Scientist: The surface this minibinder covers on the NodB homology domain-containing protein is mostly loops, with a few helical stretches, and it mixes aromatic side chains with glycines and polar and basic residues.

The target sequence is: MIELSAARKTQLKGSNMKYISMMMGALLTVGTAQAQTPPRLRTPFVENWGQVPPAVLDRQAKEFADTYFLEGLGERKEIAFTFDDGPSLDTPALLDLLKKENVKATFFWQGSQIEQFPDTVRRALAEGHTLANHSYNHPDLSKLEENGVWWKDQIERTQQAYQKVVGFQPSMMRPPYGFLNDSQIKSLRDKGMKAILWSVDSADWFHTYQNKMDELASNAIENVIKQYIHPEAIVLMHDSGGRGRKPTIMATSRLIPVLRKQGYQFTTVDKLLNIPAKLAPVKPTPTL

The starting binder, 93 residues long, is: MPKIKNLSLSALKIVFAHMYDRHLDNLEEAGYDIDEIDEILDEIGDDPNLLLIFVDALSEEVDTVEEISALNSEEMVELMNEVLKKYKEKKSQ

In silico complex, binder last:
Amino acid sequence: MIELSAARKTQLKGSNMKYISMMMGALLTVGTAQAQTPPRLRTPFVENWGQVPPAVLDRQAKEFADTYFLEGLGERKEIAFTFDDGPSLDTPALLDLLKKENVKATFFWQGSQIEQFPDTVRRALAEGHTLANHSYNHPDLSKLEENGVWWKDQIERTQQAYQKVVGFQPSMMRPPYGFLNDSQIKSLRDKGMKAILWSVDSADWFHTYQNKMDELASNAIENVIKQYIHPEAIVLMHDSGGRGRKPTIMATSRLIPVLRKQGYQFTTVDKLLNIPAKLAPVKPTPTL
Amino acid sequence: MPKIKNLSLSALKIVFAHMYDRHLDNLEEAGYDIDEIDEILDEIGDDPNLLLIFVDALSEEVDTVEEISALNSEEMVELMNEVLKKYKEKKSQ
Repeated sequence: MIELSAARKTQLKGSNMKYISMMMGALLTVGTAQAQTPPRLRTPFVENWGQVPPAVLDRQAKEFADTYFLEGLGERKEIAFTFDDGPSLDTPALLDLLKKENVKATFFWQGSQIEQFPDTVRRALAEGHTLANHSYNHPDLSKLEENGVWWKDQIERTQQAYQKVVGFQPSMMRPPYGFLNDSQIKSLRDKGMKAILWSVDSADWFHTYQNKMDELASNAIENVIKQYIHPEAIVLMHDSGGRGRKPTIMATSRLIPVLRKQGYQFTTVDKLLNIPAKLAPVKPTPTL
Repeated sequence: MPKIKNLSLSALKIVFAHMYDRHLDNLEEAGYDIDEIDEILDEIGDDPNLLLIFVDALSEEVDTVEEISALNSEEMVELMNEVLKKYKEKKSQ
């Protein structure tokens, strides 16, 4: 982990993101401030890496509106909490929290992790959460389009892992780093699958990296979500990686009562978007 | 494509956050000493001269950030192992 000096941690903790958000909002506000929402944060960004640029997200969501989703319609005070990269050793504690709070969430899990933690996958399904595909082992899928490698080795392999563990294949996927080529989105549409991105990035992966102290990381995660939350948001978090996801779980625990007090309800992405959670069953090939 | 050795400090933090955050569990499962890795990441965060040595080690293995994002988890673990090995060698010189 790059644990920078305390001054560098303080510099990254909230200040730059707050000023950028305020500046973008102010630049867009001409004539009526109350009709404007703040720009949605897409996380710290490195040109050509880090995460899909906001302009690409917005274009793909507009062009492929039946297949590629950032958020719901914005009409209801509902939130979908989503967690990528698991299952992991941290996932059971997250499931305990969600059960205690009576919150259902959506998990975008990697095929390699599904194979390692099948009991946790079965538990999440039994407790009413939605399962979804996050590739097999997390490469940038847009770099693997040649010869269908992205589909065969990443998406299909994970669908097969789910089929083995829970007996069905999810309808939803989230691409690593948020990257898909337009041809890949069209392929998902042809297969009846949906690409789910996000409208609120918690940046938990960055804050847990930047802050060794769980409380500081948790506070940063919580503050980002509170600042950018909106009706029918899809919130990106992670249940695997880093020094563990205790700060993400702490932030989630504190957010649930706060957002409920603001009138929000929690739901799964499939219910938020009114789309199927599962693909139709795949029939086995007859044996000769 | 930006070369890794040309990145700003803030961009390097993002690159290292992705490498570390996504793959620490995989490194631990592969039997690497996570406490040692964490100590190295702490020291390069505190000392700009050590950071430059680490960046030099990383840039010998990959040229651009795009090359890193294309790696799967197993390939990333191999990259991190080679970079840490080179870093320790360069640091001791």

How should I understand the comparisons?

Colleague: Every structure and every effect on binding that we discuss is a computational prediction, not a measurement. Each variant is built on and compared with the working design, meaning the best one so far.

Scientist: What does K13E/D21F do? In the binder's first helix, Lys13 only grazes the target, while Asp21 lies against target Trp205, hydrogen-bonds to Gly242 and forms a salt bridge with Arg245.

Colleague: The pair is predicted to destabilize the complex severely, and the binder can no longer be placed reliably. Phenylalanine cannot pair with an arginine's charge as aspartate does, which is a plausible cause, but the effects of the two mutations can't be separated.

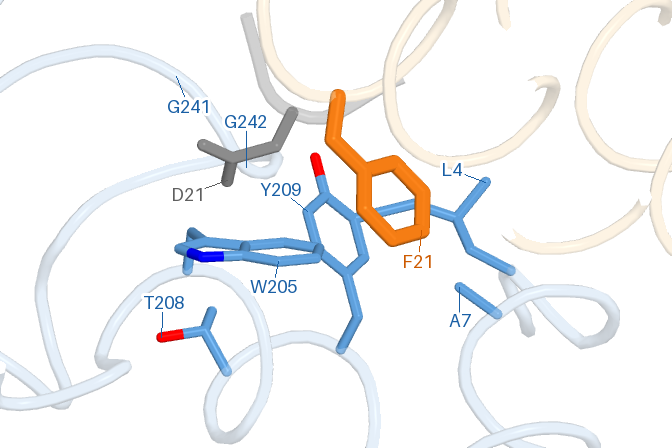
D21F near target Trp205, Gly241 and Gly242, with the old side chain in gray, the new one in orange and target residues in blue. Throughout, dashed lines are the polar contacts of just the one model drawn; a bond that most other predictions lack is treated as absent in the text.

Scientist: And A11Y/H18T, in the same helix? Binder Ala11 brushes target Val46, and binder His18 nestles among target Trp49, Gly50, Tyr177 and Trp205.

Colleague: This comes out far behind in the prediction, with no dependable binding geometry. Threonine probably fills that aromatic pocket poorly, though the bulky new tyrosine may also interfere.

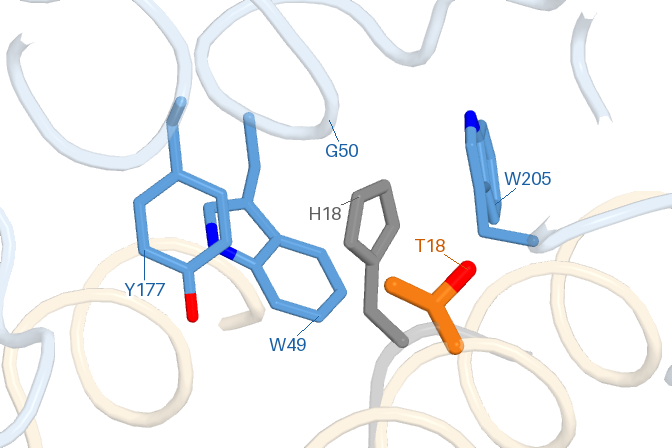
H18T, laid onto the earlier design's pose, among target Trp49, Gly50, Tyr177 and Trp205.

Scientist: In the binder's second helix, Asp42 forms salt bridges with target Lys212 and Arg243. What happens with D42L?

Colleague: Predicted stability is about the same. The leucine finds no lasting partner, the binder shifts, and its Asp21 loses a hydrogen bond to target Gly242. Those salt bridges seem dispensable, as charge pairs exposed to water often are.

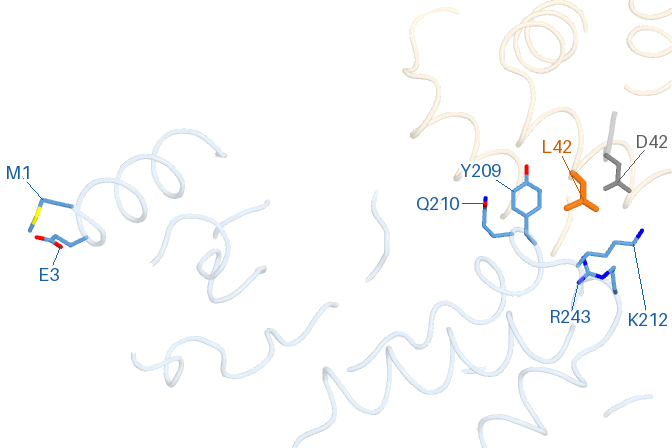
D42L with target Lys212 and Arg243.

Scientist: What about Y20V? Binder Tyr20, in the first helix, makes only glancing contact with target Tyr209 and Arg243.

Colleague: It is predicted to destabilize the complex, and the binder's placement becomes uncertain. Such light contacts don't explain the loss.

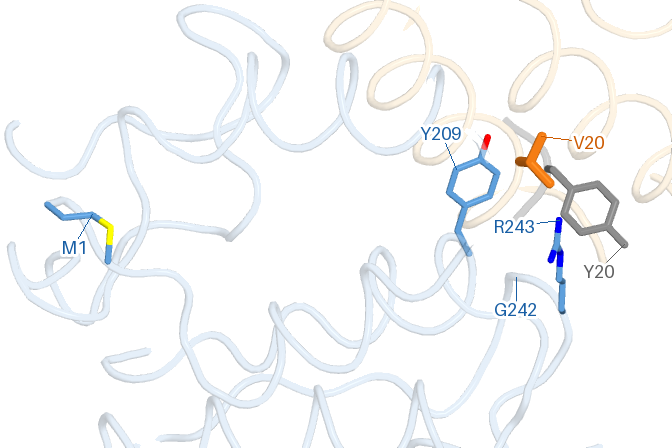
Y20V near target Tyr209, Gly242 and Arg243.

Scientist: Leu71, in a binder loop, just reaches target His138 and Pro139. How does L71Y fare?

Colleague: It comes out behind in the prediction and yields no trustworthy pose. The loop might accommodate a large ring poorly, but the contacts give no clear answer.

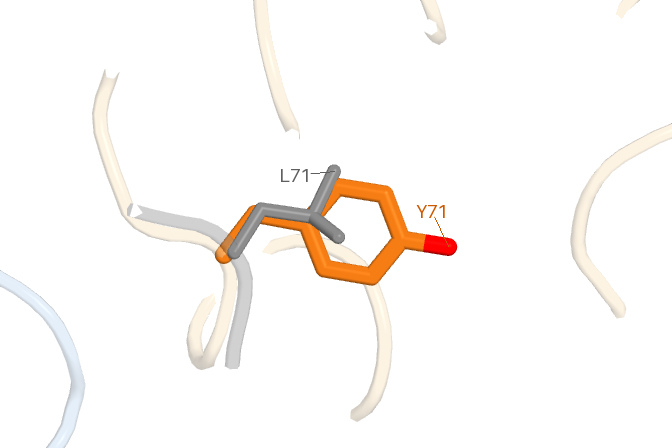
L71Y, with no target residue close enough to be drawn.

Scientist: What of A17Y/H18G? Binder Ala17 rests against target Trp205 and Tyr209, next to binder His18 in its aromatic pocket.

Colleague: Together they are predicted to destabilize the complex, leaving its arrangement unclear. Tyrosine may crowd a spot that suits alanine, while glycine removes the histidine ring and tends to loosen helices. Either could be responsible. The starting sequence remains the working design.

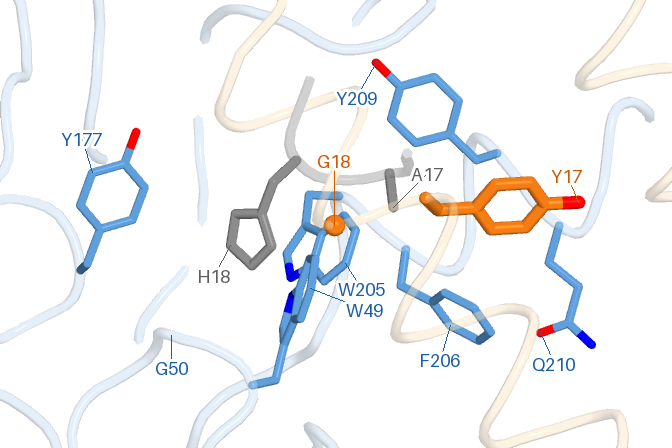
A17Y/H18G with target Trp49, Tyr177, Trp205 and Tyr209.

Scientist: In the binder's fifth helix, Ser73 hydrogen-bonds to the backbone of target Asn137. What does S73N do?

Colleague: It comes out far ahead in the prediction and becomes the working design. The asparagine keeps the backbone-to-backbone bond with target Asn137, leans against that residue and adds a hydrogen bond to target Gln110. Its longer amide side chain may suit this polar patch, although elsewhere binder Asp21 loses a hydrogen bond to target Gly242.

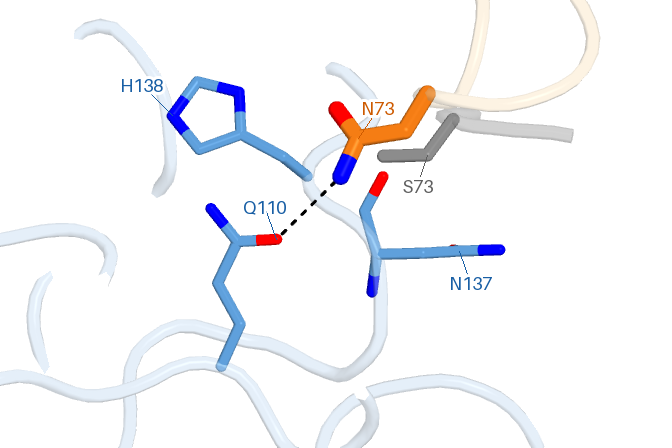
S73N with target Gln110, Asn137 and His138.

Scientist: And S69L? Binder Ser69, in the fourth helix, touches target Tyr177 and shares a backbone hydrogen bond with target Asp140.

Colleague: That mutation is predicted to stabilize the complex, so it is carried forward. Leucine keeps both contacts while the binder shifts. Binder Pro2 gains contact with target Trp49 and Gly50, binder Ala11 also reaches Trp49, and binder Ile14 leaves target Val46. A larger side chain may seat better against this aromatic surface.

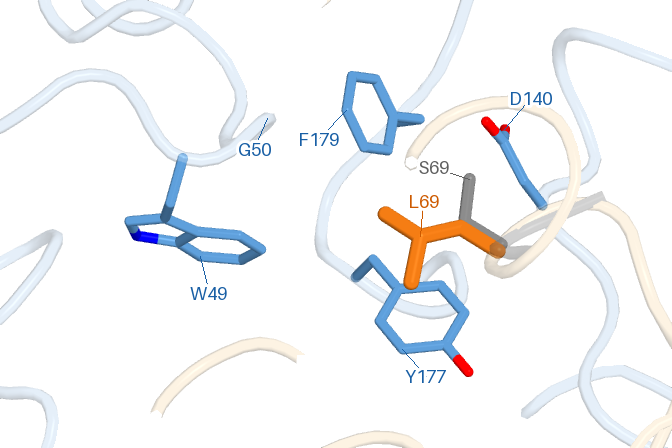
S69L with target Trp49, Gly50, Asp140 and Tyr177.

Scientist: How about H23Y/E29I, in the first helix? Binder His23 contacts target Gly242, including through a backbone hydrogen bond, while binder Glu29 has no consistent partner in the working design.

Colleague: The pair comes out ahead in the prediction, and both mutations join the working design. Binder Tyr23 makes no persistent contact, but Ile29 lies against target Gln113 and bonds through its backbone to target Gln116. The pose moves again, giving up the recent contacts of binder Pro2 and Ala11. In exchange, binder His18 hydrogen-bonds to target Tyr177, and binder Asp21 regains its bond to target Gly242. This reseating may explain the gain, which can't be assigned to either mutation alone.

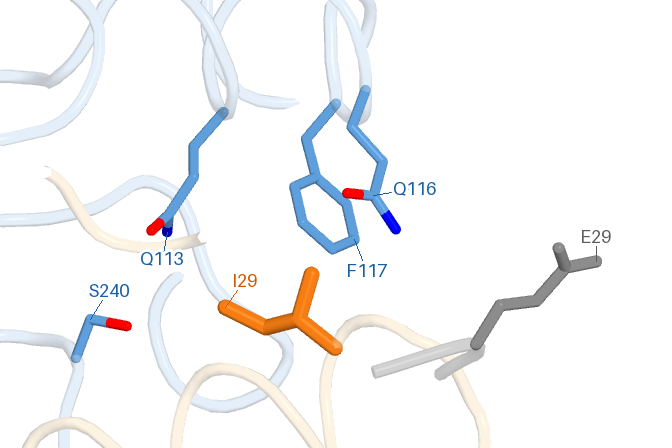
E29I, with the old binder laid onto the new pose, near target Gln113, Gln116 and Phe117.

Scientist: Binder Leu69 now sits against target Gly50 and Tyr177 and still bonds to the backbone of Asp140. What does L69H change?

Colleague: The prediction is essentially level, so leucine stays. Histidine preserves those contacts and adds target Trp49, while binder Arg22 loses its bond to target His138. Since both outsize serine, bulk may matter more here than hydrophobicity.

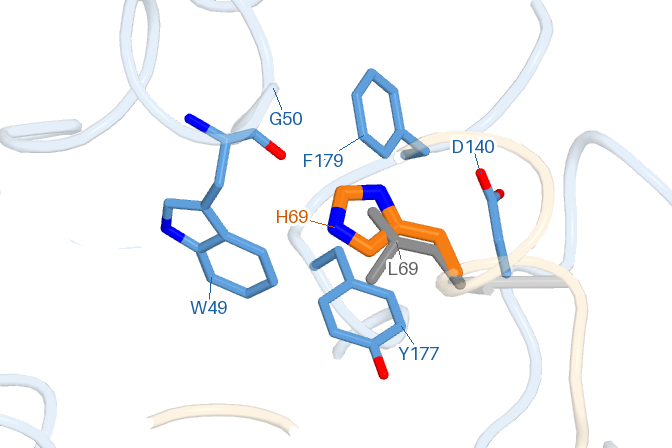
L69H with target Trp49, Gly50, Asp140 and Tyr177.

Scientist: What about F16I/A70W? Binder Phe16, in the first helix, meets target Tyr209, and binder Ala70, in the fourth, meets target Lys143.

Colleague: This variant is predicted to destabilize the complex. Both new residues keep the same partners, but hydrogen bonds disappear between binder Tyr20 and target Arg243 and between binder Asp21 and target Gly242. That aspartate also ends up near target Asp85, a like charge. The cost may therefore be indirect, and either mutation could cause it.

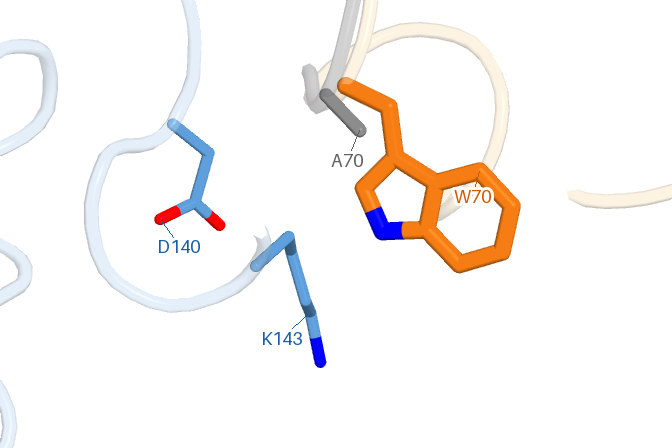
A70W with target Asp140 and Lys143.

Scientist: And K13F? Binder Lys13 only skims target Phe206 and Tyr209.

Colleague: It makes little predicted difference and isn't kept. The phenylalanine reaches target Met22, outside the main site, a contact that apparently adds little.

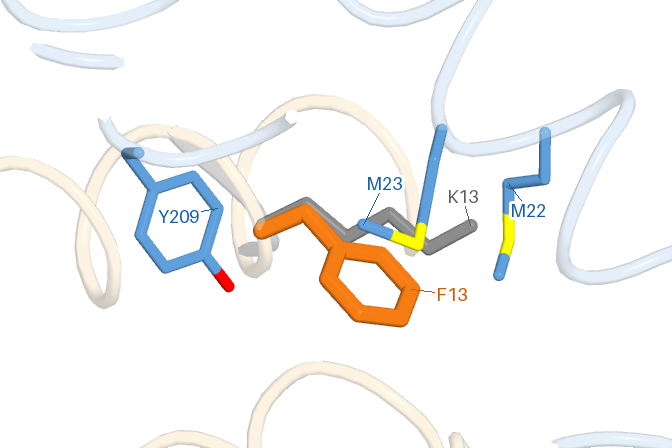
K13F, with the old binder laid onto the new pose, near target Met22, Met23 and Tyr209.

Scientist: What does L71K do, where binder Leu71 lightly touches target His138 and Pro139?

Colleague: It ties in the prediction, and leucine remains. Lysine touches the same residues just as lightly. Elsewhere, binder Leu7 meets target Asn48, and binder Asp46 loses a salt bridge to target Lys212. The loop may accept a flexible chain more readily than tyrosine's ring, though that comparison spans different working designs.

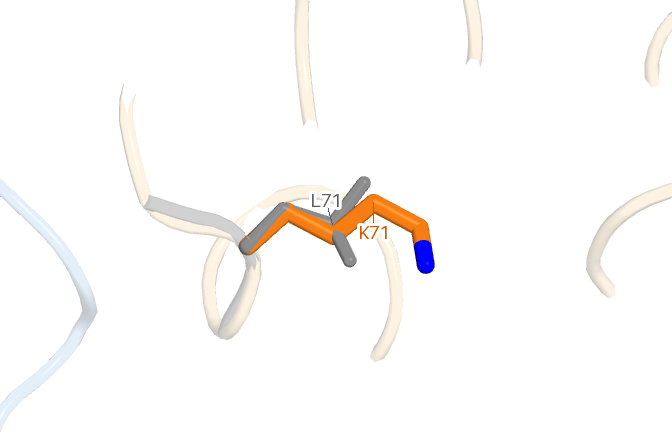
L71K, with no target residue near enough to appear.

Scientist: Consider R22H/I29R. Binder Arg22, in the first helix, hydrogen-bonds to target Tyr177 and the backbone of His138, and binder Ile29 contacts target Gln113 and Gln116. What follows?

Colleague: Predicted stability hardly moves, so neither is adopted. Binder Arg29 hydrogen-bonds to target Gln110, Gln113, Ser240 and the backbone of Asp85. Binder His22 simply rests against target His138, and binder His18 loses its bond to target Tyr177. Gains and losses may cancel, or the new bonds may only repay the cost of displacing water.

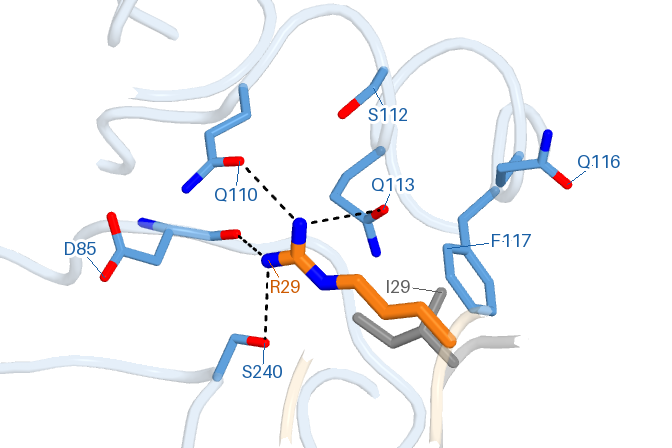
I29R with target Asp85, Gln110, Gln113 and Ser240.

Scientist: What if R22M alone replaces that binder arginine, with its bonds to target His138 and Tyr177?

Colleague: The variant is on a par with the working design in the prediction and is set aside. Methionine makes only faint contact with either residue, suggesting that the arginine's hydrogen bonds contribute little overall.

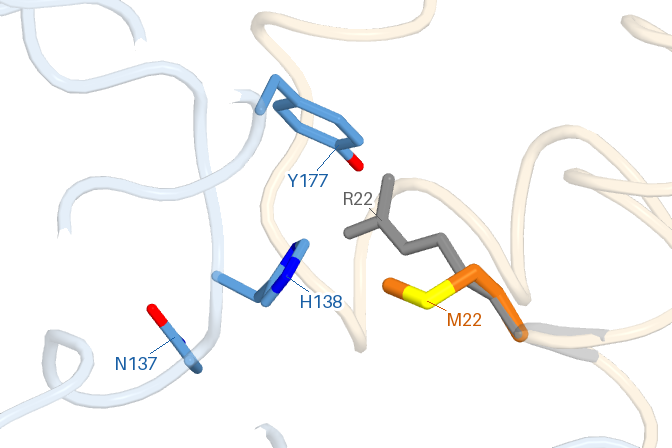
R22M with target Asn137, His138 and Tyr177.

Scientist: And D42Q? Binder Asp42 currently lies against target Lys212 and pairs with the charge of target Arg243.

Colleague: There is no appreciable predicted change, so aspartate stays. Glutamine keeps the contact with target Lys212 but lacks the salt bridge, and binder Tyr20 loses its bond to target Arg243. As with leucine here, the negative charge appears optional.

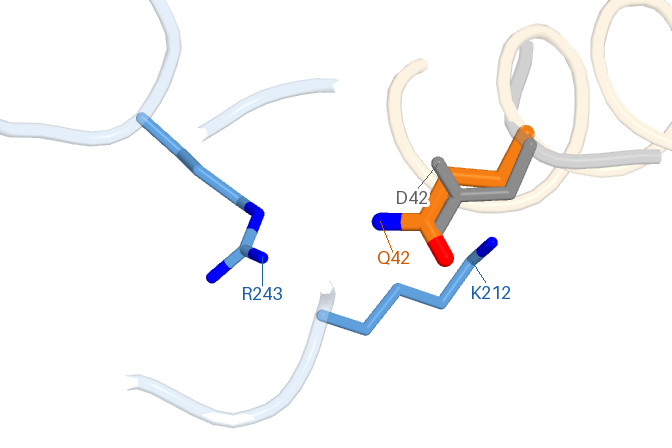
D42Q with target Lys212 and Arg243.

Scientist: How does Y20V/N73S compare? Binder Tyr20 now rests on target Tyr209 and bonds to Arg243, while binder Asn73 bonds to target Gln110 and Asn137.

Colleague: It comes out about even in the prediction, leaving the working design unchanged. Valine still touches target Tyr209 and serine still bonds to target Asn137, but their bonds to Arg243 and Gln110 are absent. Other contacts rearrange: binder Val15 gains target Trp49, for example, while binder Leu24 leaves target Gly242. The earlier single mutations would suggest a loss, so these positions probably depend on the surrounding sequence and pose.

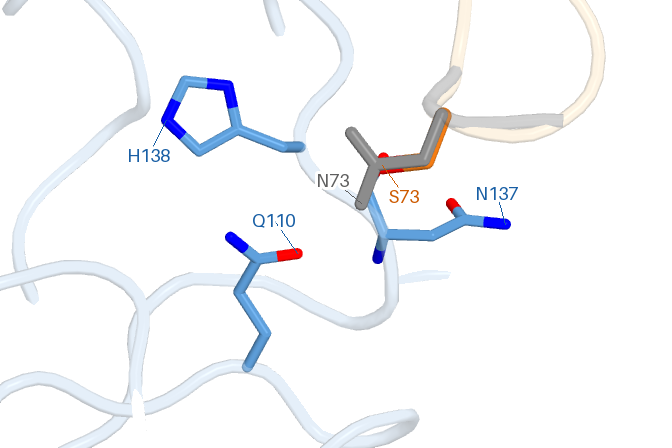
N73S with target Gln110, Asn137 and His138.

Scientist: Which design is best overall, then?

Colleague: The one carrying H23Y/E29I/S69L/S73N, which comes out far ahead of the start in the prediction and has a confidently modelled interface.

Its sequence is: MPKIKNLSLSALKIVFAHMYDRYLDNLEIAGYDIDEIDEILDEIGDDPNLLLIFVDALSEEVDTVEEILALNNEEMVELMNEVLKKYKEKKSQ

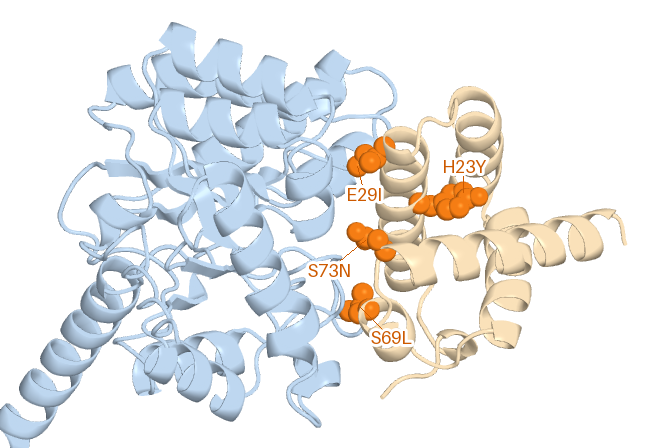
The whole final complex, with the target in pale blue, the binder in pale orange and the side chains that differ from the start as orange spheres.

Scientist: What does this target want from a binder?

Colleague: The predictions favor a first helix fitted closely to the target's aromatic residues. On the binder, that means hydrophobic Ile14 and small Ala17 against target Phe206, and the His18 ring among target Trp49, Tyr177 and Trp205. Binder Asp21 and Asp25 engage the target's loop around Gly242, with Asp21 also pairing with target Arg245. The case for keeping binder positions 17, 18 and 21 rests on their contacts and on double mutations.

The gains favor asparagine at binder position 73, beside target Gln110, although its advantage seems to depend on context. They also favor something larger than serine at binder position 69, either leucine or histidine, and the binder's Tyr23 and Ile29 taken together. Binder positions 22 and 42 tolerate losing their charge, and extra hydrogen bonds alone don't assure a predicted gain.

The predictions disfavor combinations that shrink binder His18 or put large aromatic side chains at binder positions 11, 17, 21 or 70. In the starting design, they also disfavor tyrosine at 71 and valine at 20, so even a residue with little target contact deserves care.